# A minibinder and a Streptomyces hydrolase, one side chain at a time

Our starting design was a 63-residue minibinder, modelled against a hydrolase from Streptomyces. It laid its second and third helices on the target, then ran a loop into a closing strand that paired with target strands on either side.

The target sequence: MYTLWAELTEAHVTAAFDGAPWLARIRDVWAEIRGSGDYCAVVSLSPSFFVERLLDWGAHAAFGSQFPAVPFVEPMDPAGALTAAAKVTIADRLCEQFGIGRADCVAYGDSMSDRDLFGAVPVSVAVNADGHLAGLATYSYTGRDLWEAYELTRGAR

The starting binder: MSEREERERLERFFRDPGRAEAEDLAEILRLAIRYPPDRVAEVFEAFRRAGKLRPSLSILVFR

Structure prediction before any mutation:
């Protein structure tokens, strides 16, 4: 007997994505990164069907906890769940893929799940984070515009 | 975690969705899909109404 696992549809996900309180100018930052010959990726513990939409905004790669496509007709594979530790593993894989070492990576994050990632790269920005994560970062940013956070790192080498 | 513990976790979420944090979304959805799950859209909507569908993102720039 066929049963949809959920009434969660592409329309629900699209509405949530479009209505989320994204920082301003994310697409402008991605376009600037591409124009500079650099690469950008996003990593999140959140579901892949949500996070992967950021590829359409210009990210080179996007990783979320791997869920089936919506509407669900099969359970989530537990092996696809991301952990905080996986963020460092993914960063290393992307370094290999892009031909760039950790010494030339910058990380931005807003939660303590970014602690190990911030320790793994030389430059980090805590974005609207609590003081604990902010104390671990190279820079701290409070605001609503990703370009402003990005500008903090453009002179750092 | 046992099946009983997982079902209890899911029931606890439905009793008080506001206690969940944004980073809990993937785990609660996993549970909602795994157990007879005509409420998966309800989980997603609860997170949306609470303003917690703004995923915590790590952004990496490779220069």
């Amino acid at each position: 007997m066929y049963t949809l696992w959920a009434e969660l549809t592409e329309a629900h996900v699209t509405a949530a994505f479009d209505g989320a309180p994204w920082l301003a100018r994310i697409r402008d930052v991605w376009a600037e990164i591409r124009g500079s010959g650099d690469y950008c990726a996003v990593v999140s513990l959140s579901p892949s069907f949500f996070v992967e939409r950021l590829l359409d905004w210009g990210a080179h790669a996007a990783f979320g906890s791997q869920f089936p496509a919506v509407p669900f007709v099969e359970p989530m594979d537990p092996a696809g769940a991301l952990t905080a530790a996986a963020k460092v593993t993914i960063a290393d894989r992307l370094c290999e893929q892009f031909g760039i070492g950790r010494a030339d990576c910058v990380a931005y994050g807003d939660s303590m799940s970014d602690r190990d990632l911030f320790g793994a790269v030389p430059v980090s920005v805590a974005v609207n984070a609590d003081g604990h994560l902010a104390g671990l970062a190279t820079y701290s940013y409070t605001g609503r515009d990703l370009w402003e956070a990005y500008e903090l790192t453009r002179g750092a080498r | 975690m046992s099946e009983r513990e997982e079902r209890e976790r899911l029931e606890r979420f439905f009793r008080d969705p506001g206690r969940a944090e944004a980073e809990d979304l993937a785990e609660i959805l996993r549970l909602a899909i795994r157990y007879p799950p005509d409420r998966v859209a309800e989980v997603f909507e609860a997170f949306r109404r609470a303003g917690k569908l703004r995923p915590s993102l790590s952004i990496l720039v490779f220069r």

Every structure and outcome here was computed, and none was measured. Each mutant carried one binder mutation and was compared with the reference, meaning the best design up to that point.

## The helices and the loop between them

We began with p.Asp38Glu, in the loop before helix 3, where the aspartate only grazed target Trp5 and Glu7. Once the mutation was made, the predicted interaction stayed about as it was. The glutamate brushed target Ala6, and binder Arg48 left target Ala16. Exchanging acids at this fringe probably mattered little, and the aspartate was kept.

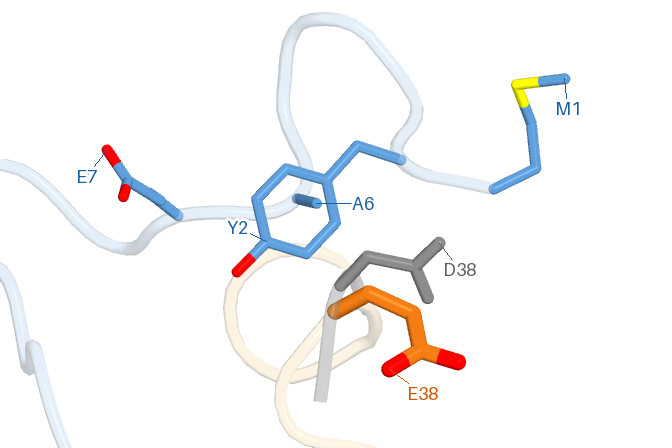
The p.Asp38Glu site, with the old side chain in gray, the new in orange, and target Met1, Tyr2, Ala6 and Glu7 in blue. In every panel, a dashed line is a polar contact in that particular model; the text follows the consensus of the predictions, so the two can differ.

On helix 2, p.Glu23Arg replaced a glutamate hydrogen-bonded to target Ser111 and Ser113. The computed result was weaker binding. Arginine found no lasting partner, and binder Leu29 lost target Phe49. The serines likely suited a carboxylate, which accepts hydrogen bonds, better than a long, positively charged donor.

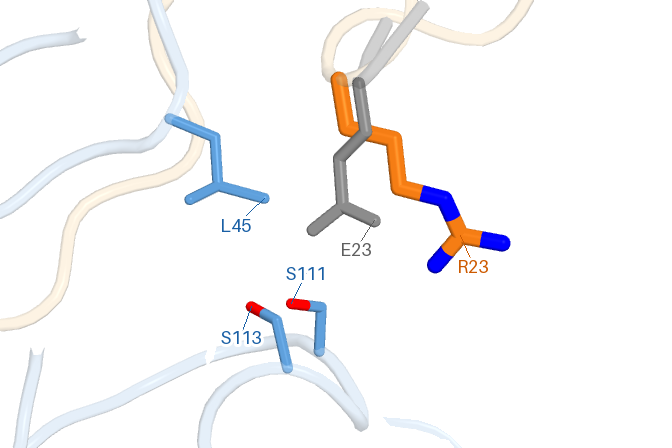
The p.Glu23Arg site with target Leu45, Ser111 and Ser113.

On helix 3, p.Val40Trp changed a valine resting against target Leu8 and Phe72. The predicted outlook for binding was negative. This mutant could not be placed reliably, so we had no new contacts to read. Perhaps the indole was too large for the space.

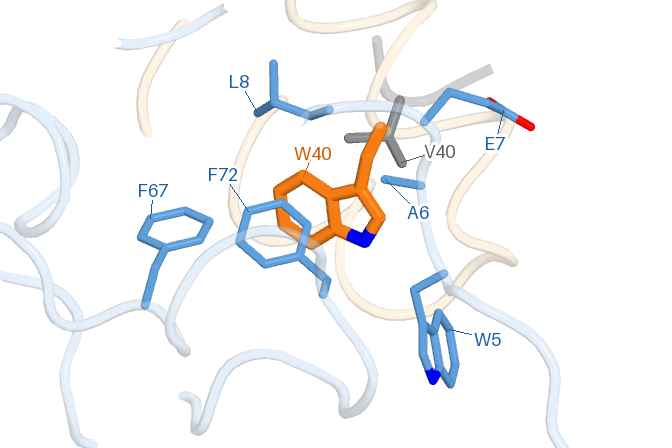
The p.Val40Trp mutant laid onto the earlier pose, with target Trp5, Leu8, Phe67 and Phe72.

Next door, p.Ala41Phe replaced an alanine that touched target Glu7. In this binder, the mutation boosted predicted binding. The ring reached target Ala6, Leu8 and His12, probably covering surface that a methyl group could not. Elsewhere, binder Arg30 gained target Phe67 and hydrogen bonds to the backbones of Gln66 and Asp77, while binder Phe44 and Arg48 lost target Val13 and Ala16, respectively. This mutant became the reference.

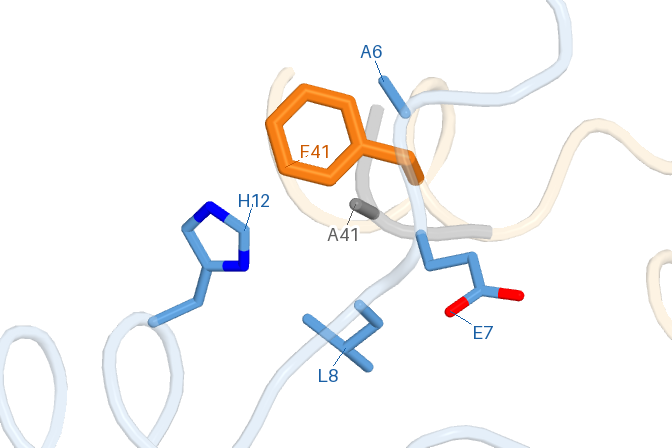
The p.Ala41Phe site with target Ala6, Glu7, Leu8 and His12.

## The C-terminus and helix 3

Now to the end of the chain, and p.Arg63Phe. The arginine lay against target Asp38 and Val106, paired its backbone with that of Asp104, and hydrogen-bonded to the backbone of Thr153. So mutated, the binder was expected to bind much as before. Phenylalanine lost the bond to target Thr153, kept the rest, and added Tyr150 and Arg157, apparently an even trade. Arginine stayed.

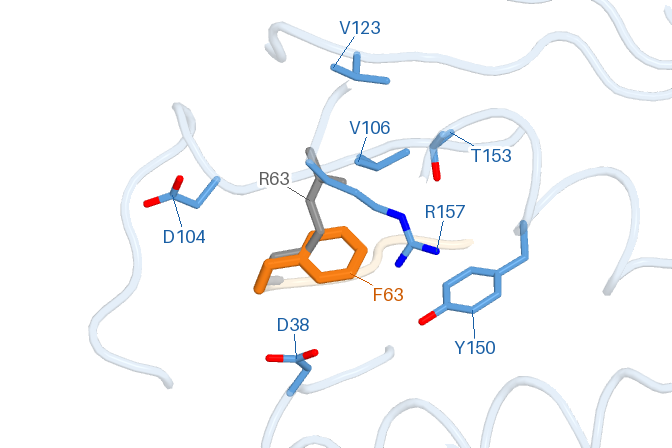
The p.Arg63Phe site with target Asp38, Asp104, Val106, Tyr150 and Arg157.

Back on helix 3, p.Phe44Asn replaced a ring seated among target Leu8, His12, Ala16 and Phe50. Relative to the reference, modelled binding deteriorated sharply. Asparagine held no stable contact. Helix 2 also rearranged its contacts: Leu25 and Ala26 ceded target Pro47 to binder Leu29, Glu23 lost target Ser113, and Arg30 gained target Pro78. A small polar amide presumably could not fill this largely hydrophobic site.

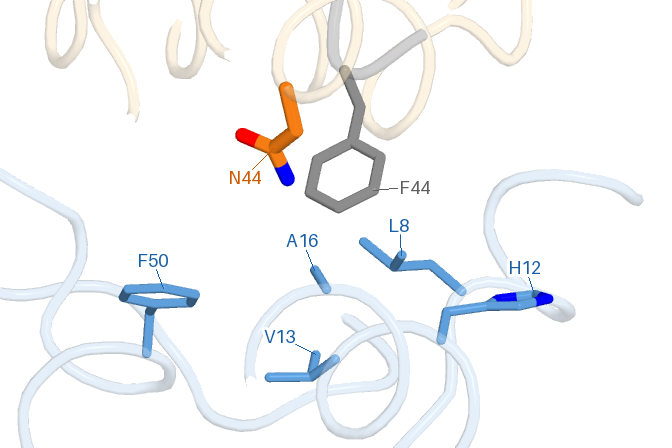
The p.Phe44Asn site with target Leu8, His12, Val13, Ala16 and Phe50.

What about p.Phe44Arg, replacing that same ring with a long, charged side chain? Once it was made, the predicted interaction was severely undermined. The binder adopted a different pose, its new arginine lying against target Arg157 and hydrogen-bonding to that residue's backbone. Together, the two mutants suggested that the original site needed nonpolar bulk.

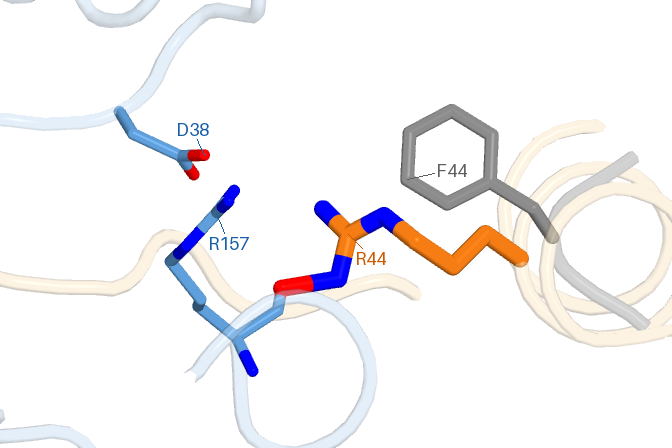
The p.Phe44Arg site with target Asp38 and Arg157, the old binder laid onto the new pose.

With p.Arg63Asn we returned to the terminal arginine and its target partners Asp38, Asp104, Val106 and Thr153. Computed binding was essentially unaltered, and the reference stood. Asparagine touched target Asp38 and Arg157, kept the backbone pairing with Asp104 and added a hydrogen bond there; binder Phe44 lost target Phe50. Every residue tried here preserved that pairing, which may explain the tolerance.

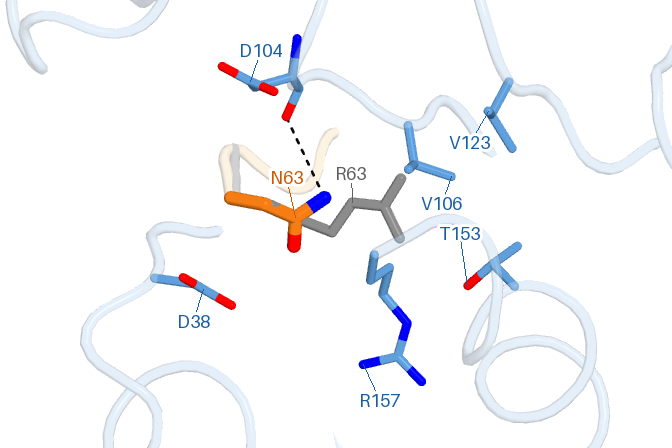
The p.Arg63Asn site with target Asp38, Asp104, Val106, Thr153 and Arg157.

Then p.Phe41Leu exchanged the ring lying on target Ala6, Leu8 and His12. The predicted outlook was neutral. Leucine reached the same residues, while binder Phe44 traded target Phe50 for Val13. A sizeable hydrophobic group seemed sufficient, aromatic or not. We carried on with phenylalanine.

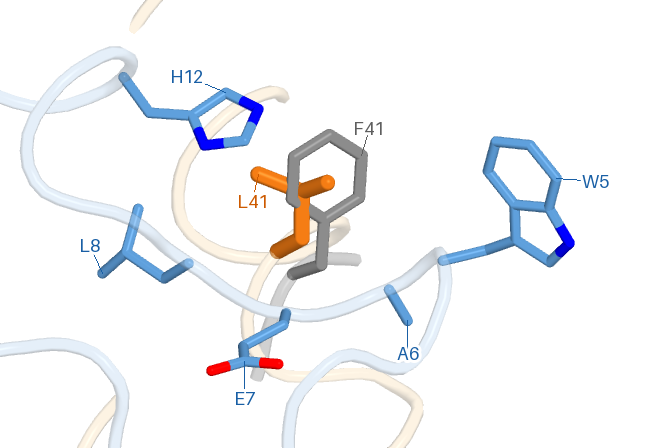
The p.Phe41Leu site with target Ala6, Leu8 and His12.

## Helix 2 and the loop before the strand

The mutation p.Leu29Ala shortened a helix 2 leucine that leaned on target Phe67. In this binder, it greatly reduced predicted binding. Alanine scarcely reached the ring, so lost hydrophobic packing was the likely cause. Binder Arg30 also let go of target Gln66, Phe67 and Asp77.

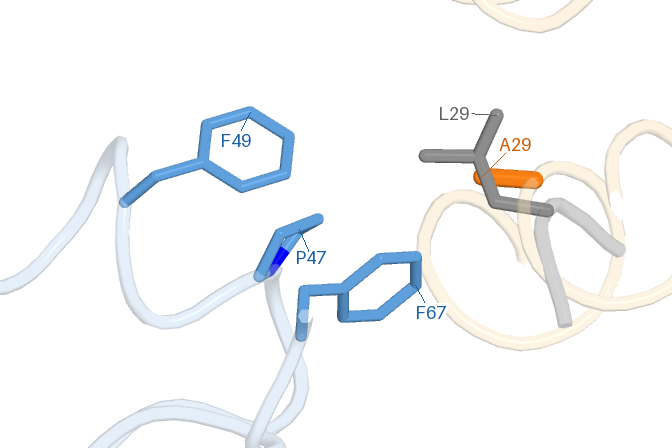
The p.Leu29Ala site with target Pro47, Phe49 and Phe67.

In the loop, p.Leu53Tyr replaced a leucine touching target Ala16 and Phe50. With this change, the binder was expected to bind less readily. Tyrosine kept those partners and added target Ala20, while binder Arg30 shed the same contacts as in the previous mutant. The contacts did not clearly explain the decline.

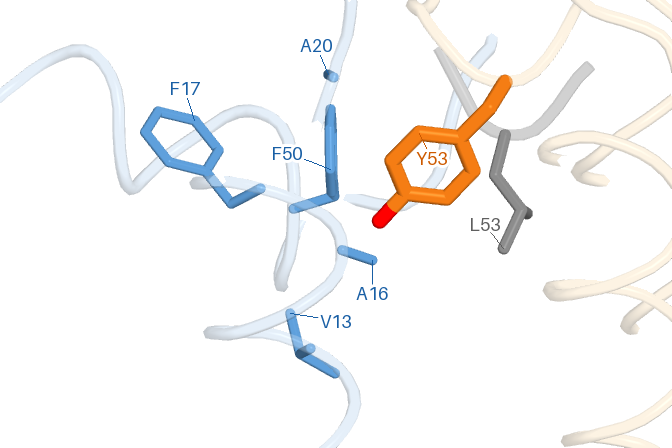
The p.Leu53Tyr site with target Ala16, Ala20 and Phe50.

Further along came p.Ser56Thr. The serine had a backbone hydrogen bond to target Ser44 and also bonded to Asp110. Relative to the reference, predicted binding persisted about unchanged, so serine stayed. Threonine kept target Ser44 and traded Asp110 for a backbone bond to Ser46, and binder Ile33 gained target Pro75. Those binder Arg30 contacts vanished again, this time without evident cost, suggesting that they counted for little.

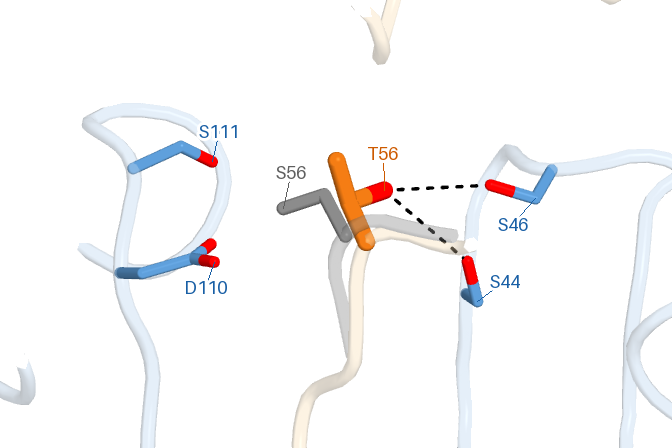
The p.Ser56Thr site with target Ser44, Ser46, Asp110 and Ser111.

At the same serine, p.Ser56Arg put a positive charge near its partner, target Asp110. Once it was made, the modelled interaction remained much like that of the reference, which we kept. Arginine formed a salt bridge with target Asp110 and retained the backbone bond to Ser44, while the binder Arg30 contacts dropped away again. Perhaps the bridge only repaid the cost of stripping water from the charges.

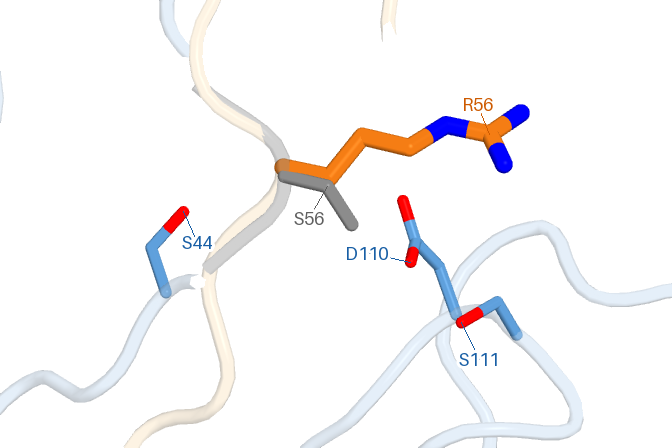
The p.Ser56Arg site with target Ser44, Asp110 and Ser111.

Still in this loop, p.Arg54Tyr replaced an arginine resting on target Pro21. The computed result was much tighter binding. Tyrosine covered target Ala20 as well as Pro21, and a flat ring plausibly suited that nonpolar patch better than a flexible, charged chain. Binder Ser56 gained a backbone bond to target Ser46, binder Phe44 regained target Val13, and binder Ser58 lost its packing against target Val43. This became the reference, carrying Phe41 and Tyr54.

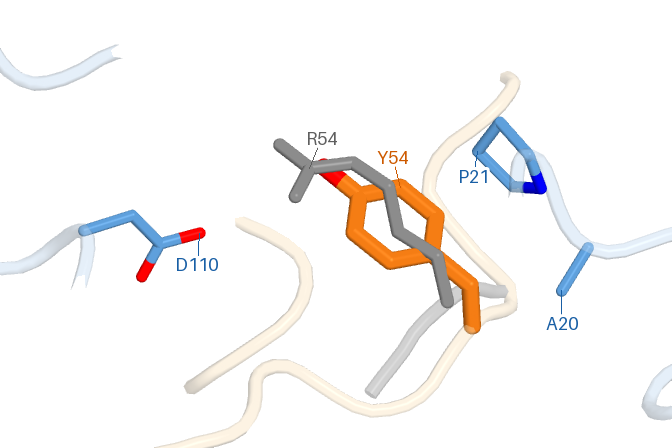
The p.Arg54Tyr site with target Ala20, Pro21 and Asp110.

## Around the helical face

On helix 3, p.Glu42Val changed a glutamate with no persistent target contact. The predicted outlook for binding was unfavorable. Valine found no partner either, so the contacts offered no explanation. Its low helix propensity, or the loss of a charge, may have played a part.

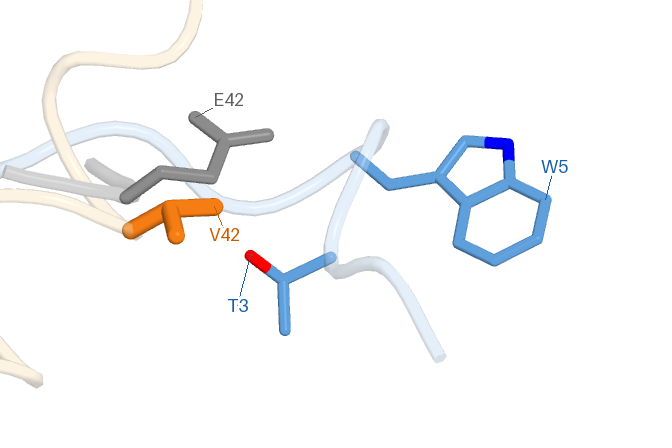
The p.Glu42Val site with target Thr3 and Trp5.

On helix 2, p.Ile33Met replaced an isoleucine set against target Phe67, Phe72 and Met76. In this binder, the mutation boosted modelled binding. Methionine kept those partners and added target Trp5 and Pro75, probably because its unbranched, flexible chain reached further. Binder Arg30 gained target Pro78, and binder Val40 switched from target Leu8 to Trp5. The methionine joined the reference.

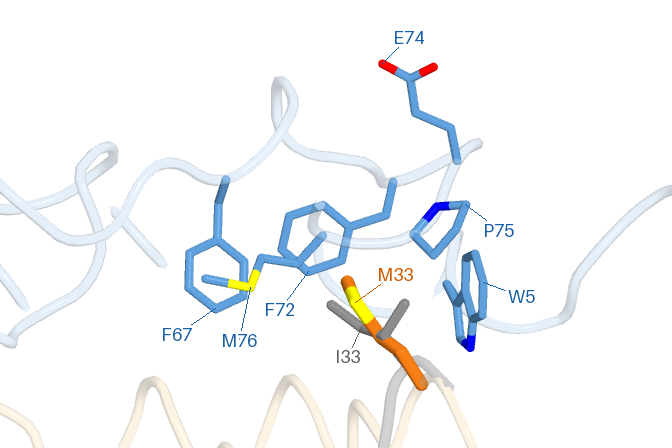
The p.Ile33Met site with target Trp5, Phe67, Phe72, Pro75 and Met76.

Earlier in that helix, p.Ala22Ile enlarged an alanine that just skimmed target Ser46. So mutated, the binder was expected to bind far less readily. Isoleucine only brushed target Leu45 and Ser46. Although binder Phe44 and Ser58 gained packing against target Phe49 and Val43, binder Glu23 lost its bonds to target Ser111 and Ser113, and binder Leu25 left target Phe50. The branched side chain probably nudged helix 2 out of place.

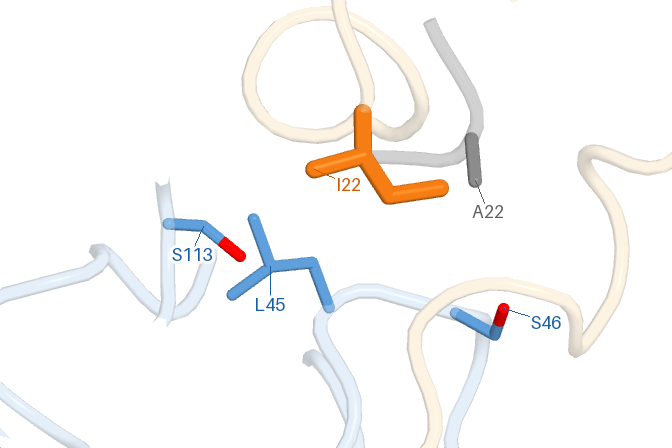
The p.Ala22Ile site with target Leu45, Ser46 and Ser113, the old binder laid onto the new pose.

## The whole interface

The best design combined p.Ala41Phe, p.Arg54Tyr and p.Ile33Met. It was predicted to bind far better than the start, with a confidently modelled interface.

Its sequence: MSEREERERLERFFRDPGRAEAEDLAEILRLAMRYPPDRVFEVFEAFRRAGKLYPSLSILVFR

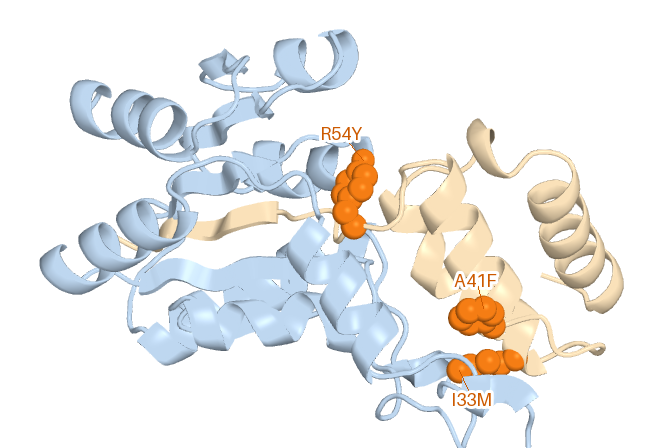
The final complex, with the target in pale blue, the binder in pale orange, and binder side chains Met33, Phe41 and Tyr54 as orange spheres.

So what did this target want? In the models, binder residues 58 to 63 paired with the target's backbone, with hydrophobic Ile59, Leu60, Val61 and Phe62 against largely nonpolar target side chains. Those four were never mutated, so their importance remained an inference.

On helix 2, the predictions favored a small residue at 22, glutamate at 23 for the target's serines, and leucine at 29 and methionine at 33 around target Phe67. On helix 3, they favored compact valine at 40, a sizeable hydrophobic residue at 41 and phenylalanine at 44. In the loop, they preferred leucine at 53 and, strongly, tyrosine at 54 over target Ala20 and Pro21. Binder positions 38, 56 and 63 tolerated what was tried.

The changes to avoid, by these predictions, were extra bulk at binder positions 22, 40 and 53, charge reversal at 23, valine at 42, truncation at 29, and polar or charged residues at 44.